The target was cereblon from the psyllid Cacopsylla melanoneura, possibly a single domain of the protein. The site occupied by the starting design, an 80-residue minibinder, centred on a hydrophobic helix near the target's N-terminus.

Target sequence: MSFSRVRLFFCILFALVNSNLEEVKEDYILCKSCGAEVSSALKIIDIKSPFGDNYHLESLFGVDVPVQELTNPYGIKFSVITVRSTLCVGEFGPWYSADSWFPGFAWKLCRCSKCNSHVGWVFEPIDSELETTTLERVTTSEQGFNALILSKVISEFYSDSLIYA

Starting binder sequence: MSESFKKFFEEDEKEAKAYFKFRGEVRKLLKEMGLENVVDILFEAADRAGIKYDEEFMKEVIEELKKMVEKRKKEQEENQ

Co-folded model of the target and the binder:
Amino acid sequence: MSFSRVRLFFCILFALVNSNLEEVKEDYILCKSCGAEVSSALKIIDIKSPFGDNYHLESLFGVDVPVQELTNPYGIKFSVITVRSTLCVGEFGPWYSADSWFPGFAWKLCRCSKCNSHVGWVFEPIDSELETTTLERVTTSEQGFNALILSKVISEFYSDSLIYA
Amino acid sequence: MSESFKKFFEEDEKEAKAYFKFRGEVRKLLKEMGLENVVDILFEAADRAGIKYDEEFMKEVIEELKKMVEKRKKEQEENQ
């Protein structure tokens, strides 16, 4: 019956919460140039690009983080992590589907809201209307995500340890 | 998403729409409690455990999550 499945679902939830809340403080992902908050370690997700190289786990932000190397059409290589959401601002203008590292997703450059540093990209699912017309800024959907450039961000905990050490 | 997935949606469209709405509501409610980070892991674990997402299950889970959100809001107001 549904109540035993409901109990199991909440048992799973509470187990996950206890393993996260009891032992881990939230680490924020900051813009390396100005210190503005960009995201959080709790928002890190695992989305692998079929075009990526060197996909691996690194110990970052207090957790094991999937990292991959992505190369743009100009040959510039980025080590990136993927996150559910960010506070960086997607550039105004059209969404681009060309050269997307994630099939089925259009992209925009994403810049620090405070200092305008290029910290990554925002990705949103494509439909036929998005591909063929000038795109408006769209609220991030449940299927949207971001990639962040590791060299452009820093752990809040690490940054704080440098000040107080 | 392939043509097979489109055909699945057309045959069970109401169930699929309900599932995606449910998952979105769970994410929203957990986010209000600062627990968005566990949503994807929670559903992966529930899938591995063989949990079926029928209408009764989804309704009861949402009702319980709403109670948790209300309780957390009340506790925050009392701590101001």

All the complexes were modelled, so every contact and outcome is a prediction rather than a measurement.

At the start, binder helices 3 and 4 covered target F9, F10, I12, L13 and L16, while binder D54 and D40 formed salt bridges with target R5 and R84, respectively. Each mutant was made from, and compared with, the best design so far, called the parent.

The first mutant combined F22M, R27Q and V61L, and it ranked lower than the parent. Binder V61 had rested against target V6, F9 and F10, whereas F22 only grazed target F9 and R27 lay near the like-charged target R84. The mutant could not be placed reliably. Leucine may have crowded a snug valine site, but that change was not tested alone.

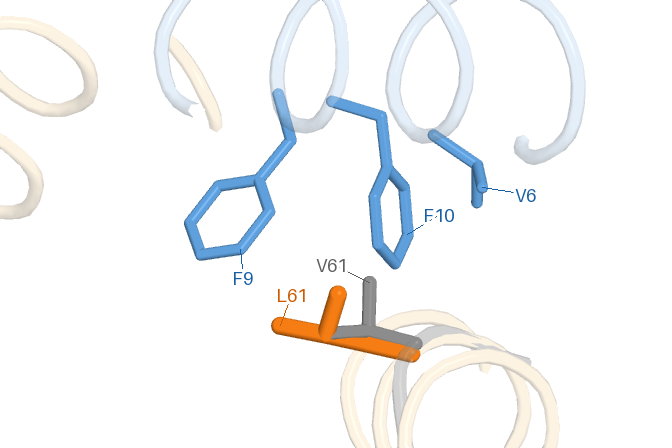
V61L laid onto the parent pose beside target V6, F9 and F10, with the old side chain gray, the new one orange and target residues blue. The close-ups each come from a single predicted structure, whose polar contacts are dashed; some don't hold up in repeat predictions, and the text doesn't count them.

With I51W, E56Y and M68W, predicted affinity decreased. In the parent, loop residue I51 had touched target L8 and F9, while on helix 4, E56 met target S2 and M68 met target F10 and F14. No dependable pose emerged, and the aromatic replacements were perhaps too bulky to fit together around the target helix.

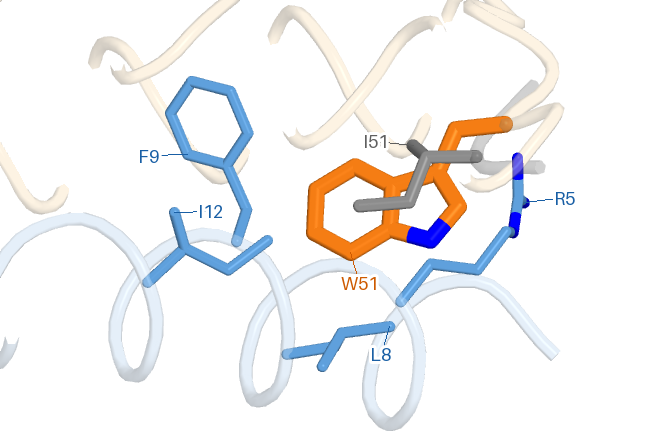
I51W laid onto the parent pose, with target R5, L8, F9 and I12.

Y53L scored about level with the parent and was not kept. Neither side chain at this binder loop position made a lasting contact, which probably explained the indifference. The pose shifted and binder I51 reached target R5, to no evident benefit.

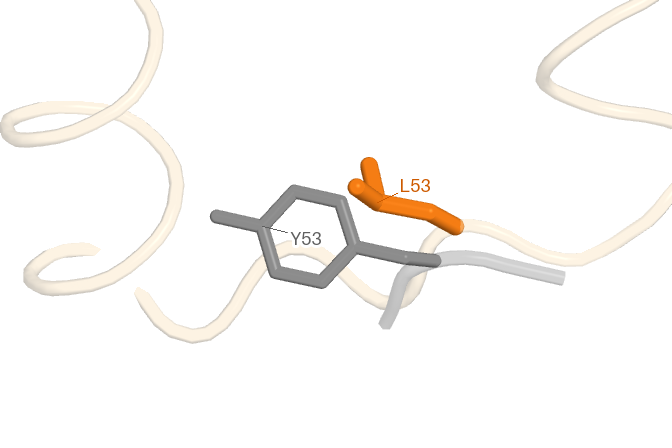
Y53L, with no target residue near enough to be drawn.

A mutant carrying L30E, V38A and A46V ranked far lower. The original binder residues had lain against target L13, L16 and F9, respectively, and the mutant had no well-defined placement. Putting a charge against leucine, shortening a hydrophobic contact and adding bulk beside a phenylalanine could each have disturbed the fit, though their effects could not be separated.

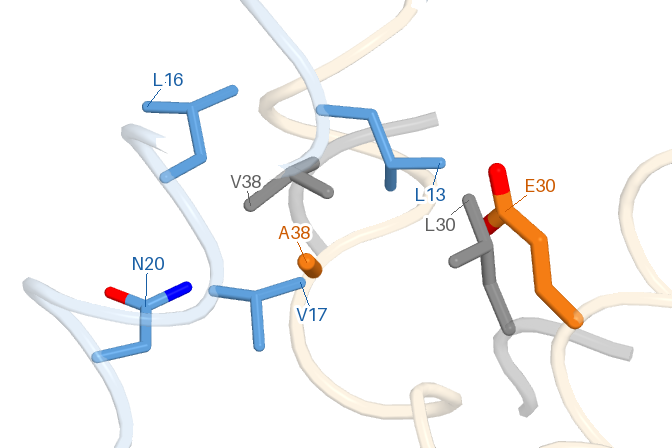
V38A and L30E beside target L13, L16, V17 and N20.

K52Q left predicted affinity essentially unchanged, so the starting design remained the parent. This binder loop residue hydrogen-bonded to target R5 through its backbone, which glutamine did just as lysine had.

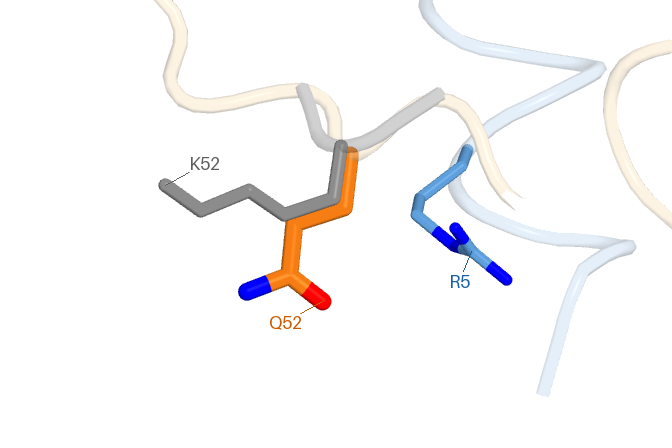
K52Q and target R5, with the old binder laid onto the new pose.

V39L increased predicted affinity and was carried forward. Valine at this helix 3 position had no persistent partner, but the longer leucine reached Y28 on a target strand. The pose shifted, bringing binder F9, Y19 and F20 against target F92, R137 and L87, respectively. The extra reach apparently helped the binder engage a surface beyond the N-terminal helix.

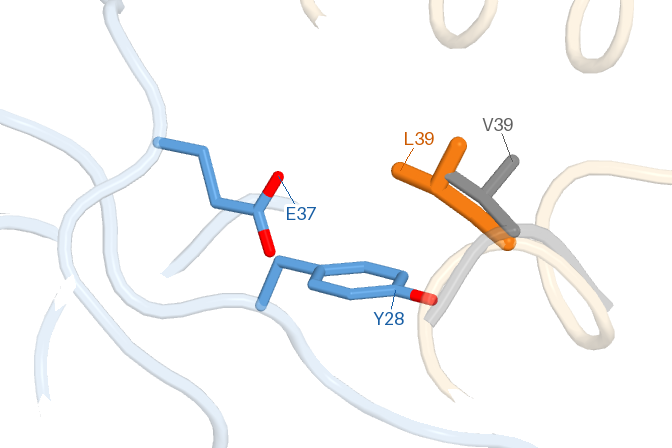
V39L with target Y28 and E37, the old binder superposed on the new pose.

Next came D12P, which scored above the parent and replaced it. The aspartate, in the loop after binder helix 1, had touched target L135; the proline sat on target I154. As the pose moved again, binder F9, Y19 and F20 gave up their recent partners, and binder F8, F9 and Y19 settled on target L150, Y158 and G35, respectively. Proline's nonpolar ring and restricted backbone may have favored this arrangement.

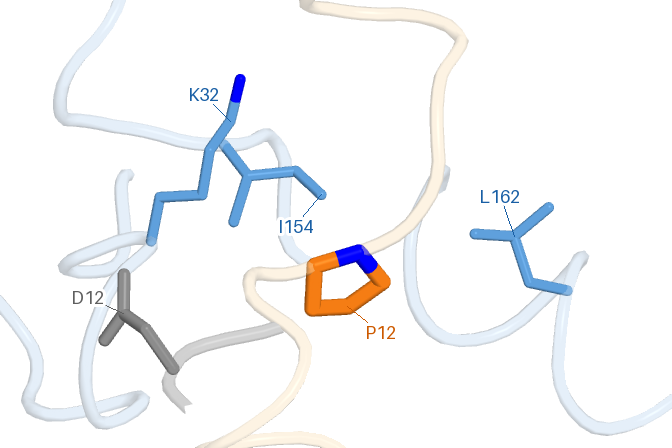
D12P among target K32, I154 and L162, with the old binder laid onto the new pose.

F5M, E13P and V38I together ranked higher, and all three were retained. On binder helix 1, flexible M5 lay against target E58 and L60, which phenylalanine had only brushed. Binder P13 traded a backbone hydrogen bond with target K32 for packing there, while still touching target S33. On helix 3, I38 kept target L16 and exchanged target L21 for L13. Closer nonpolar fit was a plausible cause, but no single change could be credited.

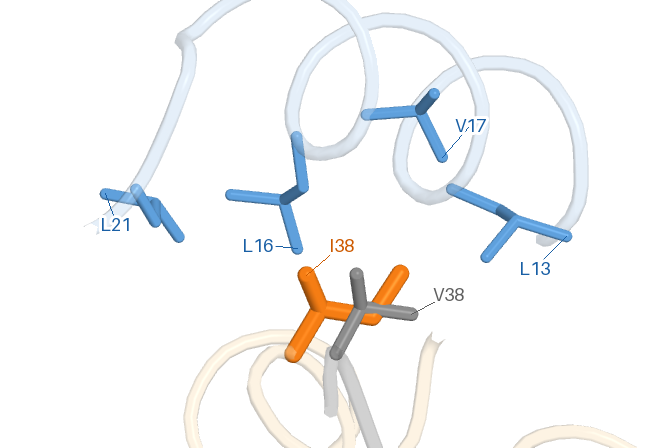
V38I beside target L13, L16, V17 and L21.

On its own, D40M scored below the parent. The helix 3 aspartate had touched target Y28 and sat near the like-charged target E156. Methionine removed that apparent repulsion and contacted target Y28 and E37, so the local contacts did not explain the decline. The loss of a backbone hydrogen bond from binder G24 to target Y164 may have contributed.

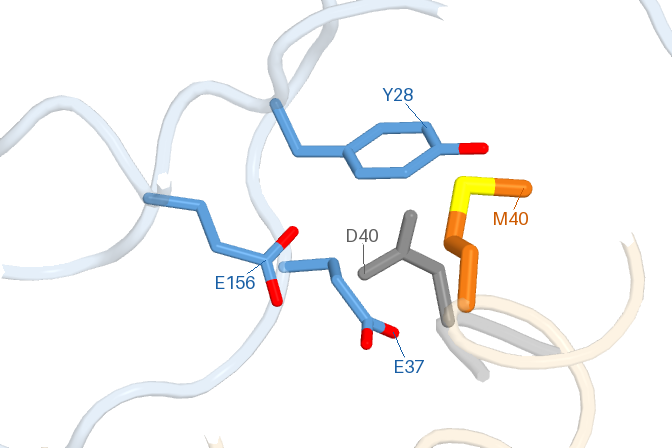
D40M with target Y28, E37 and E156.

For F9I, E44P and D47S, predicted affinity decreased sharply. Binder F9 had lain against target L60 and Y158, E44 had touched target L87, and D47 had formed a salt bridge with target K114. The mutant gave no trustworthy pose. Losing the ring or the charge pair could have been responsible, as could placing a proline within helix 3, where it would interrupt backbone hydrogen bonding.

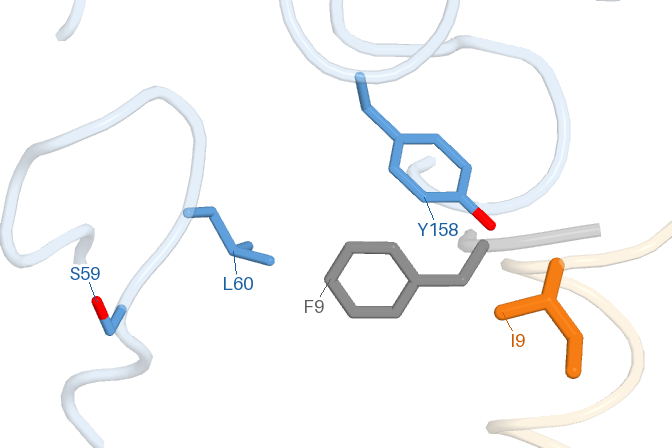
Binder change F9I beside target S59, L60 and Y158.

The combination of F9Q, F20Q and V61I scored far below the parent. Binder F9 had covered target L60 and Y158, and F20 on helix 2 had nestled among target L30, G35, I154 and S159. Neither glutamine held a contact, the pose shifted, and binder M5 lost its partners too. Since I61 kept the valine's contacts, replacing the aromatic rings with polar amides was the likelier cause.

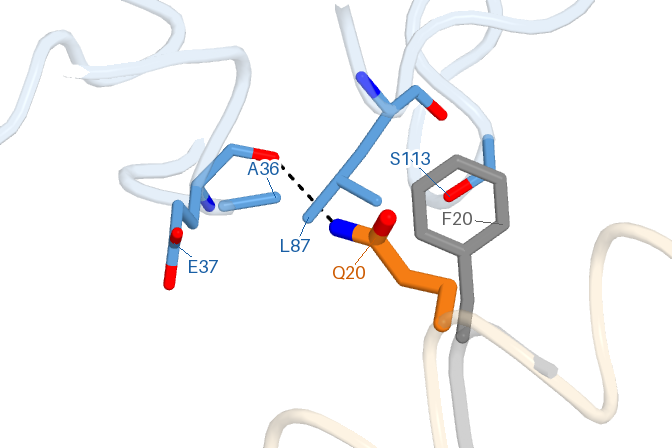
F20Q with target A36, E37, L87 and S113, the old binder laid onto the new pose.

M5N, R23K and E44H produced a large decrease in predicted affinity. Binder residue 5 left target E58 and L60 for Y158. Binder K23 paired with target E156 and D160 but lacked arginine's contact with target L30, and H44 hydrogen-bonded to target E37 and E156. Binder F8 also lost target F61. The new polar interactions seemingly failed to repay the lost hydrophobic packing.

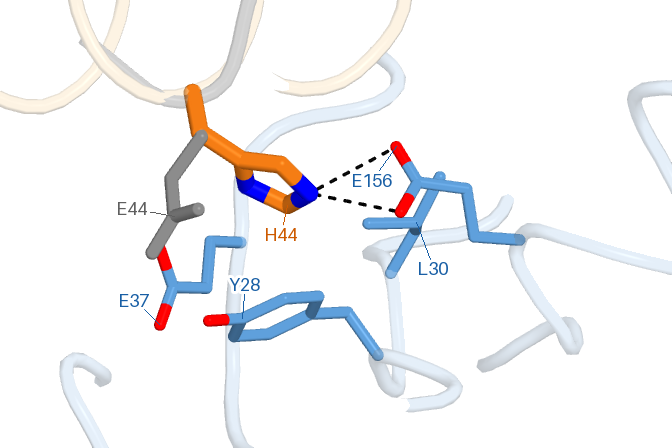
E44H among target Y28, L30, E37 and E156, with the old binder superposed on the new pose.

The single change F8L ranked far lower. From binder helix 1, the phenylalanine had spanned target L60, F61, L150, V153 and I154. Leucine kept the backbone hydrogen bond to target K32 but no longer reached target L150 or I154, and neighbouring binder F9 lost target L60. This broad hydrophobic patch appeared to need the size and flat face of the ring.

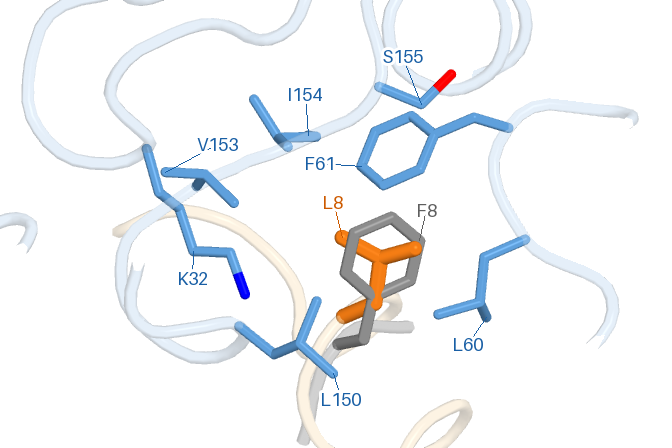
F8L surrounded by target K32, L60, F61, L150, V153, I154 and S155.

With Y19W, the mutant scored far below the parent. Both rings at this helix 2 position lay on target G35, and the only contact lost was between binder R23 and target L30. The larger indole may have displaced its neighbours, but the contacts hardly accounted for so large an effect.

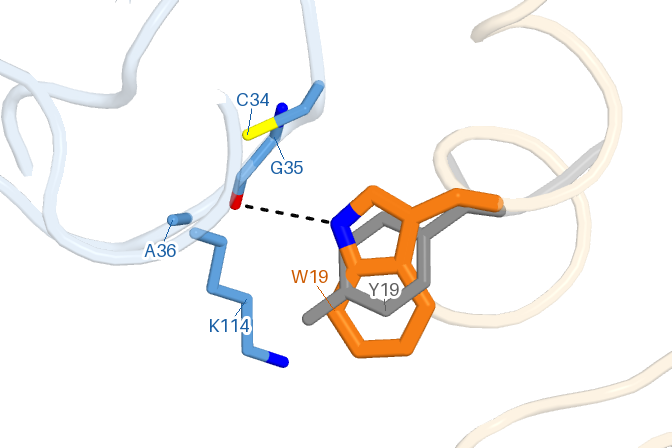
Y19W beside target C34, G35, A36 and K114.

E10G, G24Q and D40M together increased predicted affinity, and this mutant became the parent. The backbone hydrogen bond of binder loop residue 10 switched from target K32 to Y158, perhaps helped by glycine's flexibility. On helix 2, glycine's backbone bond to target Y164 gave way to a glutamine that lay against that ring and hydrogen-bonded to the backbone of target D160 and L162. Binder M40 touched target Y28, E37 and E156, and the binder's N-terminus gained hydrogen bonds to target E58 and S59. Because D40M alone had ranked lower, the gain probably came from one or both of its companions, or from the combination.

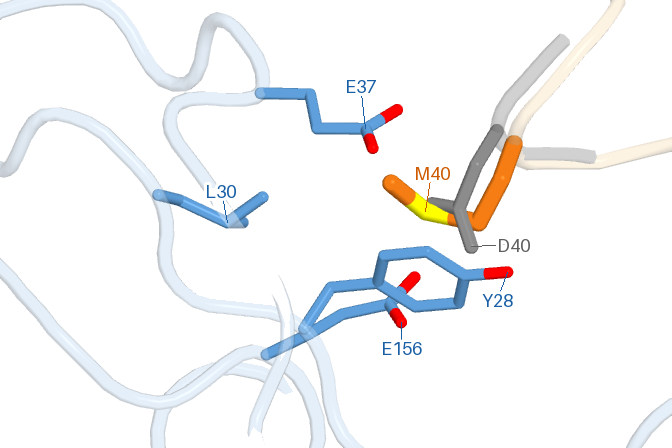
D40M beside target Y28, L30, E37 and E156.

The mutant bearing K6Q, F20Y and Y53F ranked far lower. Binder K6 had only skimmed target Y158, and Y53 had by then come to rest on target K114, while F20 was enclosed by target K32, G35, I154, S159 and Y164. An added hydroxyl may have been hard to bury there, although with three changes and no reliable pose this remained a guess.

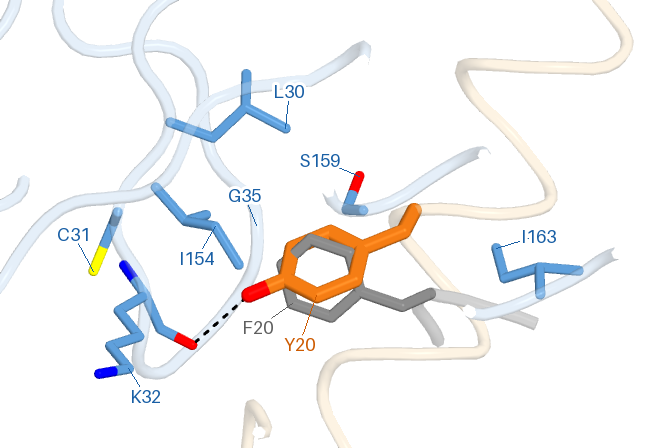
F20Y among target L30, C31, K32, G35, I154, S159 and I163.

E11D decreased predicted affinity steeply. The binder loop glutamate had made only glancing contact with target K32 and L162, and aspartate still grazed the latter, so its own contacts explained little. Nearby, binder P12 and K17 lost target Y164 and binder P13 lost target K32, although other contacts formed. Aspartate's different backbone preferences may have reshaped the loop.

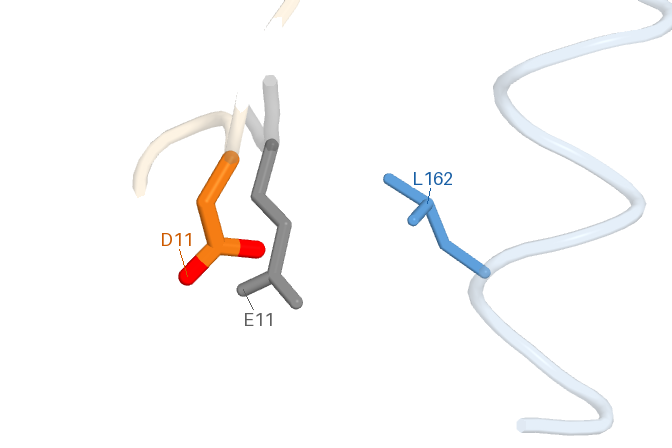
E11D next to target L162.

Together, P13L, R23Y and K52E scored far below the parent. Binder L13 made only fleeting contacts where proline had sat on target K32 and S33. Binder Y23 gave up the salt bridge to target E156 and lay against target G35, A36 and K114, while E52 lost the backbone bond to target R5. The pose shifted, plausibly because a loop restraint and a charge pair disappeared at once.

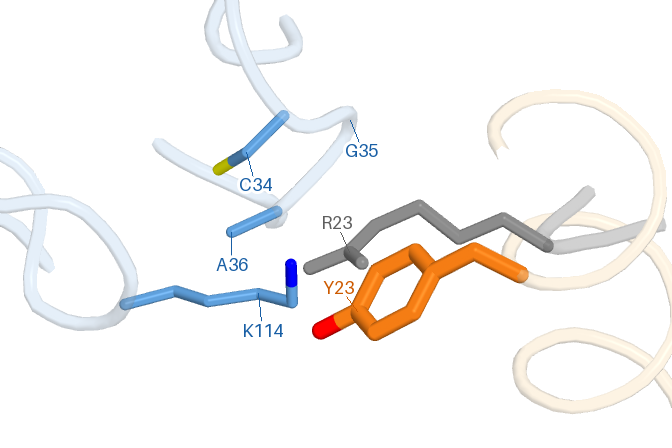
R23Y with target C34, G35, A36 and K114, the old binder laid onto the new pose.

The best design overall was the mutant that introduced E10G, G24Q and D40M, on top of the inherited V39L, D12P, F5M, E13P and V38I. It ranked far higher than the starting design, and its interface was predicted with confidence.

Final binder sequence: MSESMKKFFGEPPKEAKAYFKFRQEVRKLLKEMGLENILMILFEAADRAGIKYDEEFMKEVIEELKKMVEKRKKEQEENQ

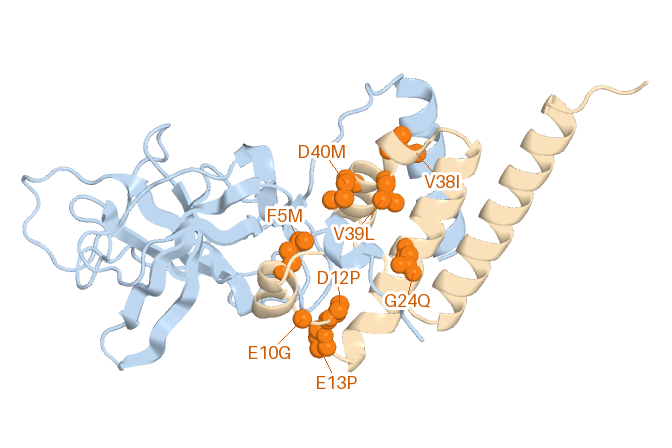
The whole final complex, with the target pale blue, the binder pale orange and side chains that differ from the start as orange spheres.

Overall, the predictions favored a binder that held two target surfaces. The N-terminal helix took hydrophobic side chains from binder I38, I41, L42, A46, I51, F57, V61, L65 and M68, with binder D54 pairing with target R5 at the edge. The second surface, around target K32, L60 and L150 through Y164, favored phenylalanine at binder position 8 and tyrosine at 19, and probably phenylalanine at 9 and 20. Leucine at binder position 39 and proline at 12 each helped alone, and glutamate was preferred to aspartate at 11. Binder M5, G10, P13, Q24 and I38 were supported only in groups, and M40 only with its companions. Around this core, the final model paired binder R23 and R27 with the acidic target E156 and D160 region, and binder D47 with target K114.

The predictions argued against shrinking binder F8, enlarging Y19 or shortening E11, however conservative those changes looked. Less directly, the combined mutants warned against polar groups in the hydrophobic contacts, much added bulk against the target's N-terminal helix, proline within binder helix 3 and the loss of the salt bridges.